Q: The target is a DUF2750 domain-containing protein from Flavobacteriaceae, possibly a single domain of it: MKVFYTNYATDKGIDSENAIEIDTQSVVDIFLDLVDSEDSFLGLVDENNNVIQFSNEENQWLLDIPNPPNFKNMQAYLKDTECLNLIVEILNKNKIKTNMKLYEVNIMEETLSEVLERKG

The starting design is a 91-residue minibinder: MDEEEREELLEGIERMIENSDVPVLAAQHFILGLSLEAAKEARAEAAEILAEAAEEHPDYDFQATLSDVPSDDPGLVRFRFTVYRRKRPEN

Predicted starting complex, target first:
């Protein structure tokens, strides 16, 4: 499974066009540095070009799983530890899958925050 | 979107199109201090641009996603615009 990331605090990264396979511990170390780096992100790409991305937002992370050709992405807000646990699970199983509650977001019409407001 | 923000987005999309050998690209663009409604309009404009790019590159899907985070200014958000380019399944 390949990884890409940008750490805006350190200006380090692996551009998505140059995504590479690295060991799980290295991905964990990268993610831990991103926790204090506002707007930074990390993505994983499987062999079928499915993507899961984690984007650092203020006091939470946005998990985003694009679902082309449909504009209904699966999203959730996660804590740091939930992101880390999921990243490790995905890398160990070599499969983008989770039992966590995800929300279907019609990205042409709405945001995750609007979806959660409607449900809550 | 203002004209400078539009030009930055178009340049980002052009670079993604030019990297035809890479099956998956993600690029992020940041536009600060938009209302949620203005951010949705910016996403709709980007979707039109991406639809045109998809017609020119029928083996790729392009998507834009909006991420909103409250700002210090009431009623405004920090807008994160992420564009994904993915190779379509052959079916």
């Amino acid at each position: 499974m390949k990884v890409f990331y940008t750490n805006y605090a350190t200006d380090k990264g692996i551009d998505s066009e140059n995504a590479i396979e690295i060991d799980t511990q290295s991905v964990v170390d990268i993610f831990l540095d991103l926790v204090d780096s506002e707007d930074s992100f990390l993505g994983l790409v499987d062999e079928n070009n499915n993507v899961i991305q984690f984007s650092n937002e203020e006091n939470q992370w946005l998990l985003d799983i694009p679902n082309p050709p449909n504009f209904k992405n699966m999203q959730a807000y996660l804590k740091d530890t939930e992101c880390l646990n999921l990243i490790v699970e995905i890398l160990n199983k070599n499969k983008i899958k989770t039992n966590m509650k995800l929300y279907e977001v019609n990205i042409m019409e709405e945001t995750l925050s609007e979806v959660l407001e409607r449900k809550g | 979107m203002d004209e400078e923000e539009r030009e930055e987005l178009l340049e980002g999309i052009e670079r993604m199109i030019e990297n035809s050998d890479v099956p998956v690209l993600a690029a992020q663009h940041f536009i600060l201090g938009l209302s949620l409604e203005a951010a949705k309009e910016a996403r709709a404009e980007a979707a039109e641009i991406l639809a045109e790019a998809a017609e020119e590159h029928p083996d790729y899907d392009f998507q834009a996603t909006l991420s909103d985070v409250p700002s210090d200014d009431p009623g405004l958000v920090r807008f994160r615009f992420t564009v994904y380019r993915r190779k379509r399944p052959e079916n």

Where do they meet?

A: The binder's three strands and second helix cover target strands and loops. That surface mixes acidic residues, such as Glu38, Asp39 and Glu57, with nonpolar ones, such as Phe4, Val51, Pro66 and Pro68. All structures and outcomes here are computed rather than measured.

Q: The first round changes binder Gln63 to Asp, Ser67 to Arg, Asp68 to Glu and Tyr84 to Phe. What is the expected affinity change?

A: A decrease. The original residues reach target Phe71, Glu57, Ser113 and Gln53, respectively. The variant cannot be placed reliably, so its contacts are unknown and no single edit takes the blame.

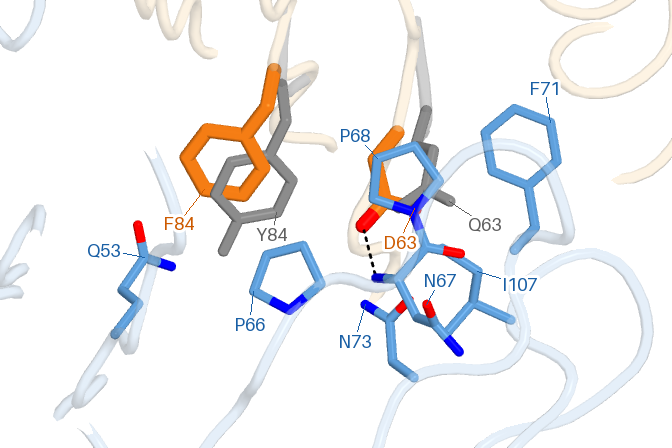
Gln63 to Asp and Tyr84 to Phe near target Gln53, Pro68 and Phe71, with old side chains gray, new ones orange and target residues blue. Dashes in these pictures mark polar contacts in a single prediction; the discussion ignores those that don't recur across predictions.

Q: Briefly: Leu25 to Tyr, Ala26 to Arg, Gln28 to Met and Tyr84 to Thr, and predicted binding?

A: They impair it. The first three sit on the first strand, originally against target Glu17, Phe4 and Phe41. Larger side chains might crowd this edge, but the binding geometry is uncertain.

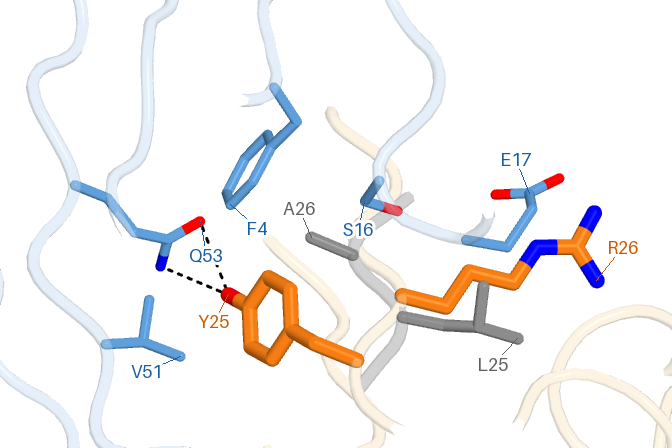
Leu25 to Tyr and Ala26 to Arg near target Phe4, Ser16 and Glu17.

Q: Are Leu36 to Asp, Arg43 to Leu, Ser67 to Arg and Arg78 to Asn bad news for predicted binding?

A: Yes, very bad news. Binder Arg43 hydrogen-bonds to the target backbone at Ile107 and Glu110, and Arg78 pairs with target Glu38 and Asp39. Losing both arginines may matter, though no dependable arrangement emerges to show it.

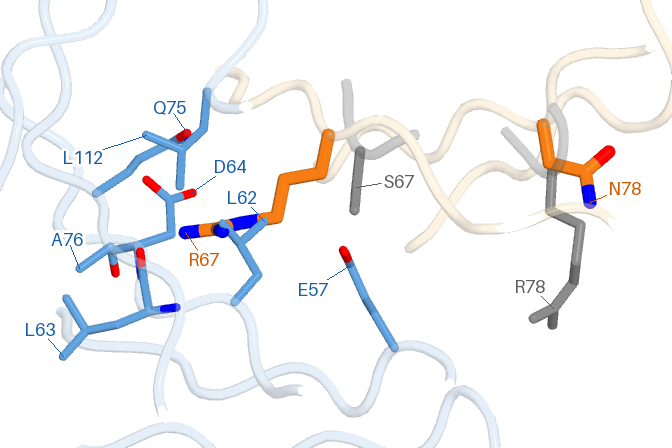
Ser67 to Arg and Arg78 to Asn, overlaid on the earlier design's pose, with target Glu57, Leu62 and Asp64.

Q: Assess whether Val22 to Tyr, Gln63 to Phe, Ser67 to Asn and Tyr84 to Val are likely to gain or lose affinity.

A: Likely to lose it. Valine has less reach than the binder's Tyr84, which lies against target Gln53 and Pro66. With several edits and unresolved docking, that is only one possible cause.

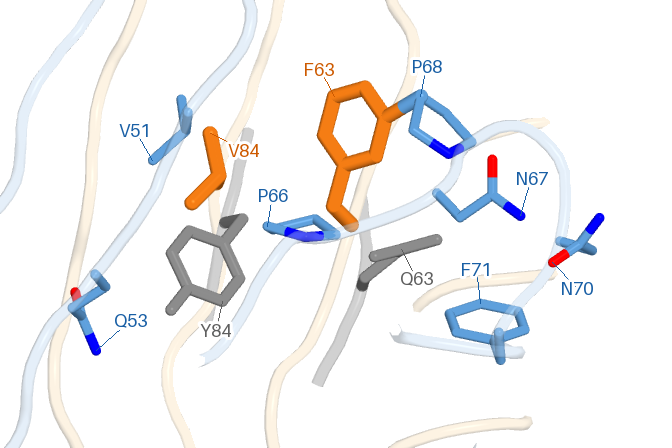
Gln63 to Phe and Tyr84 to Val near target Gln53, Pro66 and Pro68.

Q: In the model, does Arg78 to His alone tighten or loosen the complex?

A: It loosens it, leaving the placement uncertain. Histidine is shorter and mostly uncharged, so it probably cannot replace this third-strand arginine's salt bridges to target Glu38 and Asp39.

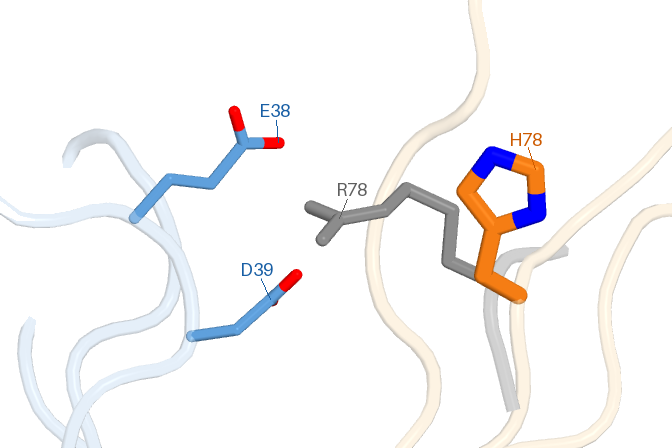
Arg78 to His beside target Glu38 and Asp39.

Q: What affinity change is expected for Val69 to Ala?

A: None to speak of. The second-strand valine rests against target Glu57, while alanine finds no lasting partner. Binder Tyr84 also loses its hydrogen bond to target Gln53, suggesting neither contact contributes much.

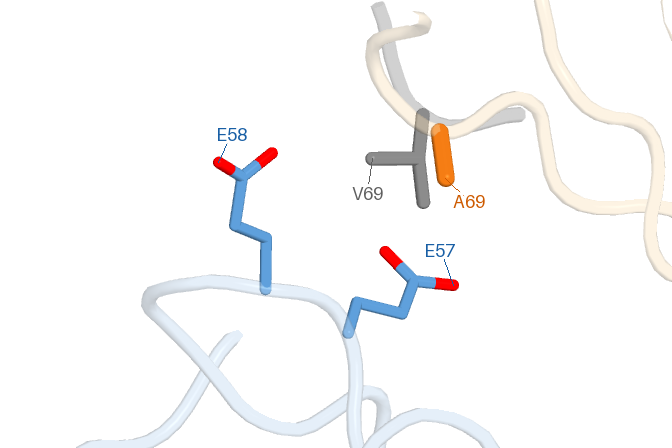
Val69 to Ala beside target Glu57 and Glu58.

Q: Briefly: Ala47 to Pro and predicted binding?

A: No real effect. Both residues touch target Met108 from the second helix. Proline can distort helices, and binder Lys40 loses its salt bridge to target Glu114, but the model tolerates this.

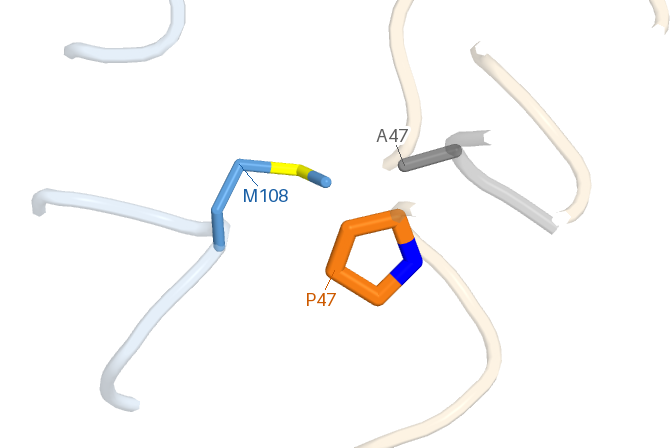
Ala47 to Pro beside target Met108.

Q: Are Asn19 to His, Gln28 to Ile, Thr65 to Gln and Asp68 to Leu bad news in the prediction?

A: Yes. Binder Asn19 and Thr65 only graze the target, while Gln28 meets target Phe41 and Asp68 hydrogen-bonds to target Ser113. Leucine cannot make that bond, but without a trustworthy complex the cause stays open.

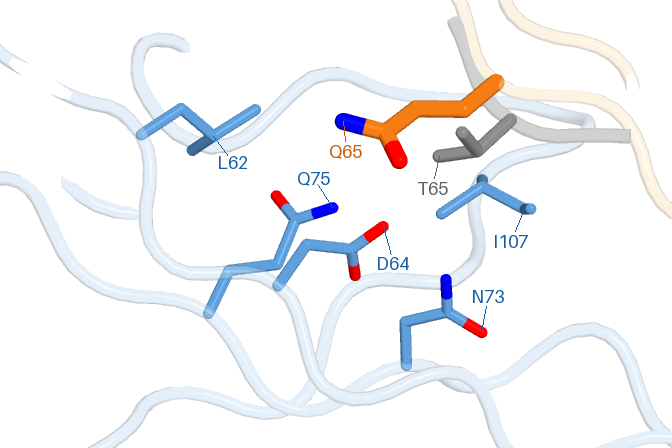
Thr65 to Gln near target Asp64, Asn73 and Ile107.

Q: Is Val69 to Lys likely to gain or lose affinity?

A: Likely neither. Target Glu57 offers an opposite charge, but the lysine merely brushes it and forms no salt bridge. A nearby charge does not guarantee a pairing.

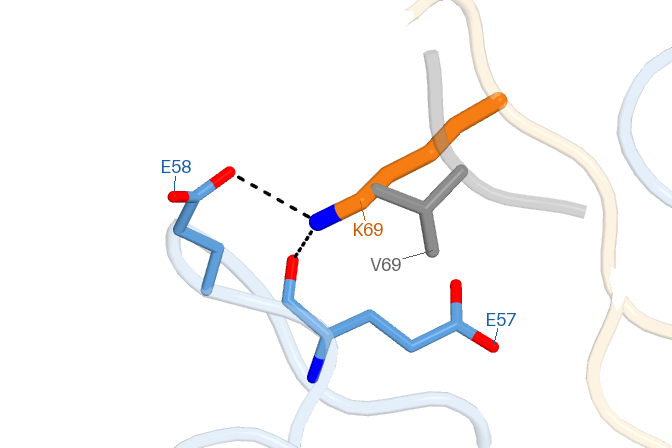
Val69 to Lys beside target Glu57 and Glu58.

Q: Does Arg78 to Gln tighten or loosen the modelled complex?

A: It loosens it, again with no clear placement. Glutamine can hydrogen-bond but is neutral. Together with histidine, it suggests that target Glu38 and Asp39 want a positive partner.

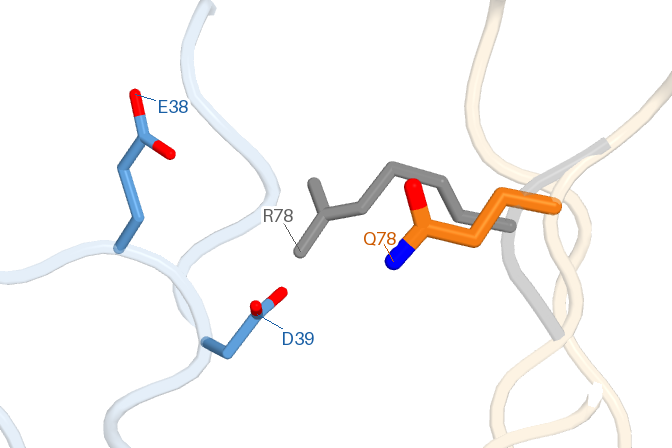
Arg78 to Gln beside target Glu38 and Asp39.

Q: What is the expected affinity change for Lys40 to Glu?

A: A decrease, with uncertain geometry. This second-helix lysine pairs with target Glu114. Since losing that bridge is tolerated in the Ala47 to Pro variant, repulsion from the new acid is the likelier explanation.

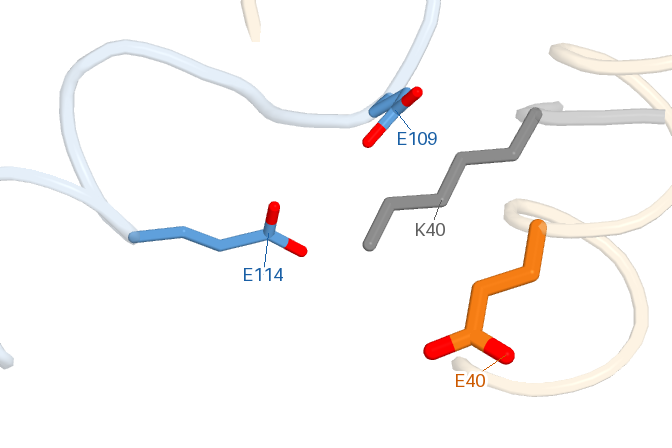
Lys40 to Glu near target Glu109 and Glu114.

Q: Briefly: Tyr84 to Phe alone, and predicted binding?

A: It improves it. Without its hydroxyl, this third-strand ring gives up the hydrogen bond to target Gln53 and settles against target Val51, Pro66 and Pro68. That nonpolar patch seems to suit a plain aromatic ring, a benefit hidden in the first round. This variant replaces the starting design as the current lead.

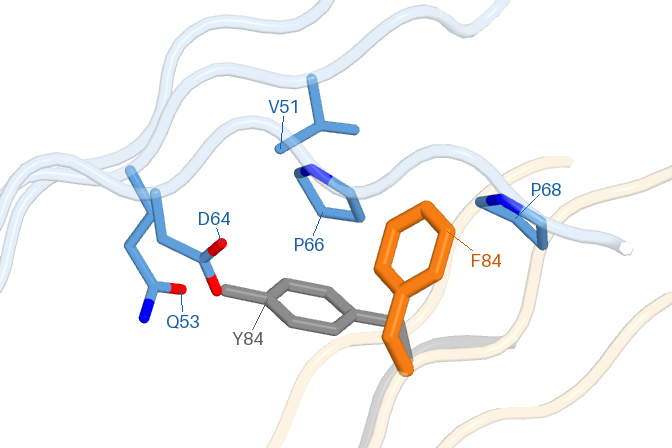
Tyr84 to Phe among target Val51, Gln53, Pro66 and Pro68.

Q: On that lead, are Val24 to Ile, Gln63 to Arg, Arg80 to Phe and Thr82 to Val bad news for predicted binding?

A: Yes, by a wide margin. Binder Val24 nestles against target Val45 and Val51, and Arg80 pairs with target Glu57. Crowding or lost polar bonds could contribute, but the variant's position is too doubtful to tell.

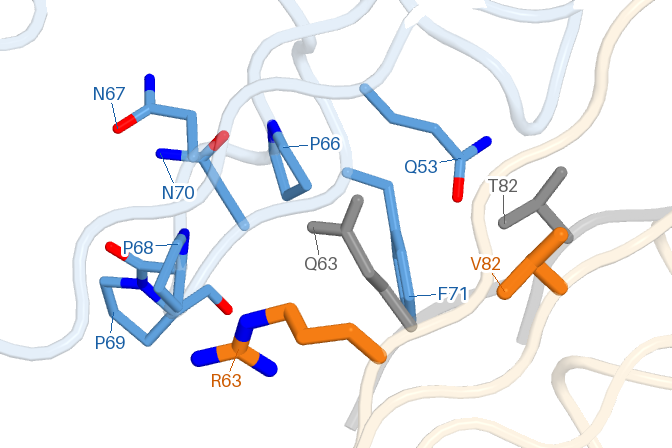
Gln63 to Arg and Thr82 to Val near target Gln53, Pro68 and Phe71.

Q: Assess the likely affinity with Ala26 to Ile, Gln63 to Asn, Asp68 to Glu and Val69 to Phe.

A: Likely lower. Binder Ile26 keeps its contacts, but Asn63 no longer touches target Phe71 and Ile107. Binder Glu68 trades hydrogen bonds to target Thr111 and Ser113 for a spot near the like-charged Glu114, and Phe69 hardly engages. Binder Val24 also leaves target Val45 and Val51. Any of these could contribute.

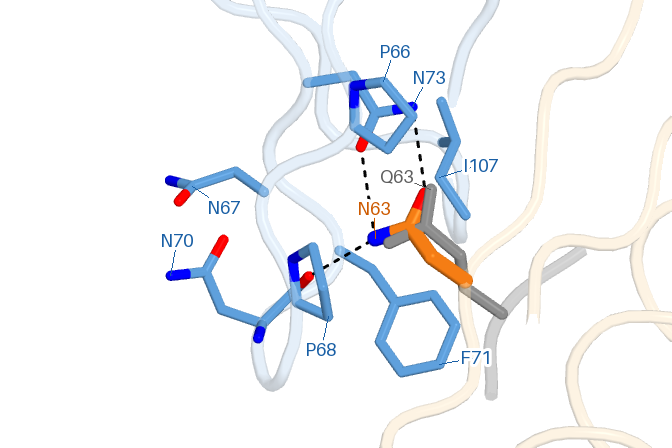
Gln63 to Asn near target Phe71, Asn73 and Ile107.

Q: In the model, do Leu25 to Gln, Ala47 to Phe, Thr65 to Gln and Arg80 to Tyr tighten or loosen the complex?

A: They loosen it greatly. The current lead's residues meet target Glu17, Met108, Asn73 and Glu57, respectively. A bulky ring might not fit against Met108, but no credible structure singles out an edit.

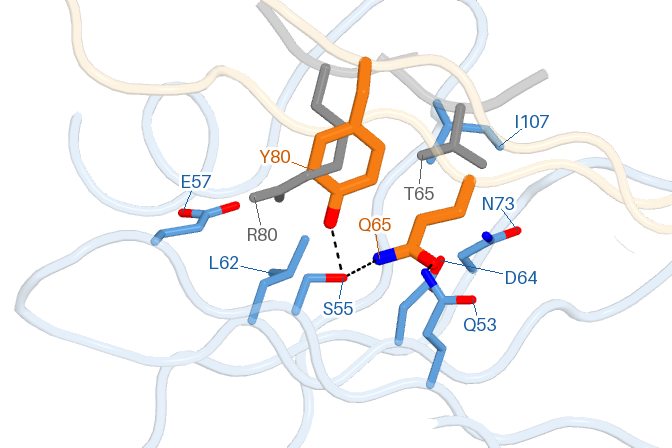
Thr65 to Gln and Arg80 to Tyr near target Ser55, Glu57 and Asn73.

Q: What affinity change is expected for Pro23 to Leu?

A: A large decrease. The proline touches target Asn49 from the loop before the first strand. Leucine may be too bulky there, though the variant has no settled placement and that one contact hardly explains the size of the drop.

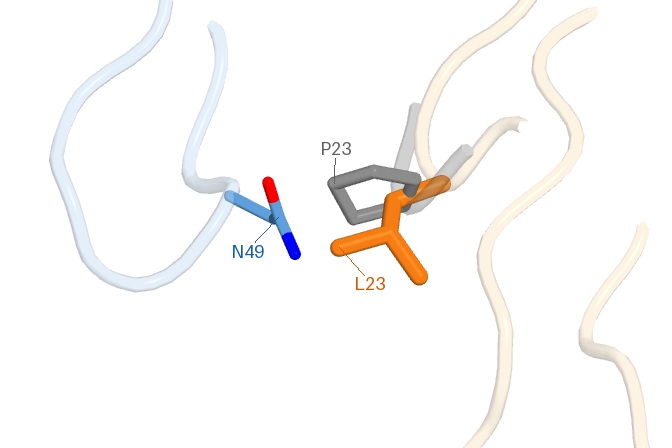
Pro23 to Leu beside target Asn49.

Q: Briefly: Ala26 to Val and predicted binding?

A: It improves it, and joins Phe84 in the current lead. Like alanine, valine touches target Phe4 and makes a backbone hydrogen bond to target Ser16. It favors strands and offers more nonpolar surface, which may steady this edge. Binder Lys87 also gains a backbone bond to target Asn49, while some second-strand contacts lapse.

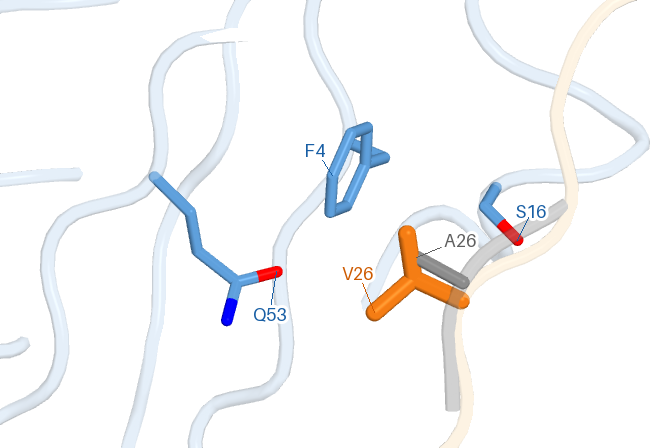
Ala26 to Val near target Phe4 and Ser16.

Q: Are Pro23 to Thr, Gln63 to Asp, Arg80 to Tyr and Thr82 to Arg bad news for predicted binding?

A: No, good news, and all four enter the current lead. Binder Thr82 only skims target Gln53, whereas the longer arginine reaches target Phe41 and hydrogen-bonds to Gln53 and Ser55. Binder Tyr80 exchanges a salt bridge to target Glu57 for hydrogen bonds to it and Ser55. Binder Asp63 shifts toward target Pro66 and Pro68, bonding to the Asn67 backbone, and Thr23 sits closer to target Asn49.

The credit belongs to the set. Asp63 and Tyr80 each also appear in a losing combination, so context may matter.

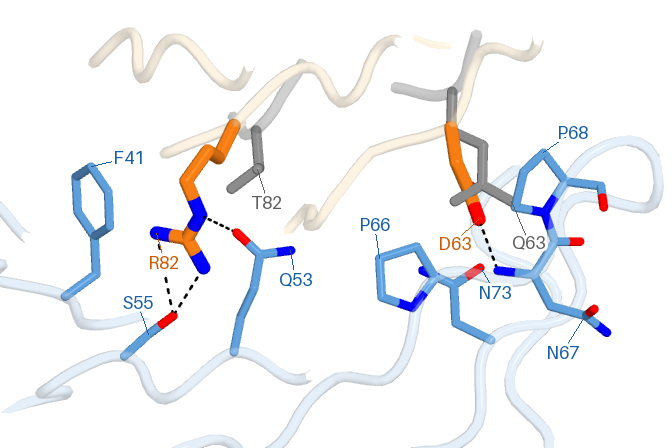
Gln63 to Asp and Thr82 to Arg near target Phe41, Gln53, Ser55 and Asn67.

Q: Is Leu66 to Ala likely to gain or lose affinity?

A: Likely neither, so leucine stays. Shortening this second-strand residue removes its contact with target Ile107, while binder Lys40 regains its salt bridge to target Glu114. The leucine contact may be minor, or the changes may offset each other.

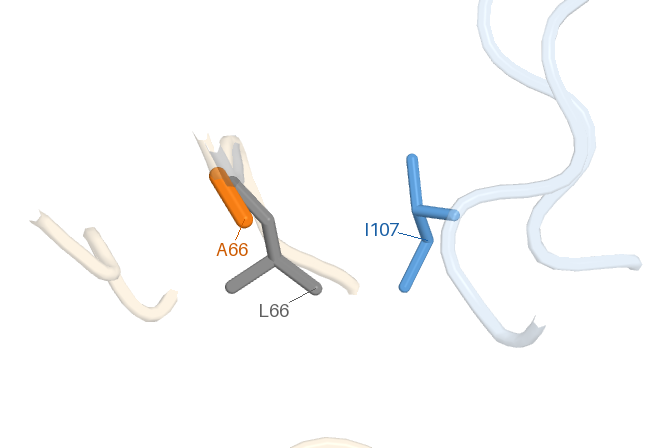
Leu66 to Ala beside target Ile107.

Q: Which design is best overall?

A: The one carrying Pro23 to Thr, Ala26 to Val, Gln63 to Asp, Arg80 to Tyr, Thr82 to Arg and Tyr84 to Phe. It is predicted to bind far better than the start, with a confidently modelled interface.

Its sequence is: MDEEEREELLEGIERMIENSDVTVLVAQHFILGLSLEAAKEARAEAAEILAEAAEEHPDYDFDATLSDVPSDDPGLVRFYFRVFRRKRPEN

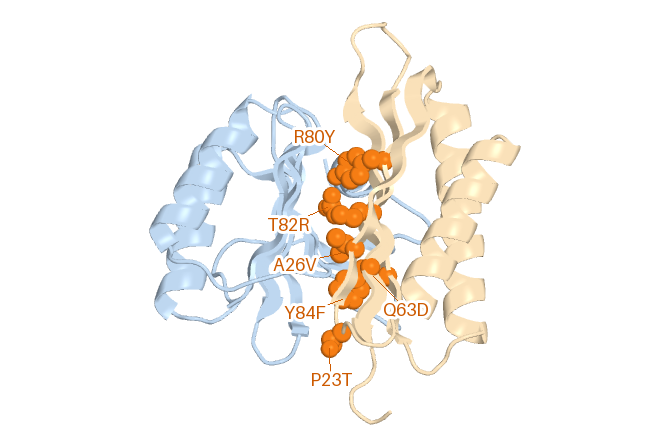
The whole final complex, with the target pale blue, the binder pale orange and side chains that differ from the start as orange spheres.

Q: What does this target want from a binder?

A: The predictions favor phenylalanine at binder position 84 against target Val51, Pro66 and Pro68, valine at 26 against target Phe4, and arginine at 78 facing target Glu38 and Asp39. Single edits support each choice. They also favor Thr23, Asp63, Tyr80 and Arg82 as a group, with the last two hydrogen-bonding across target Gln53, Ser55 and Glu57. Binder Val24 and Arg43 make further contacts, though neither is changed alone.

Positions 47, 66 and 69 tolerate the single edits tried. The predictions argue against leucine at 23, an acid at 40 and neutral replacements at 78. An edit in a losing combination can still be worth trying alone, as Phe84 shows.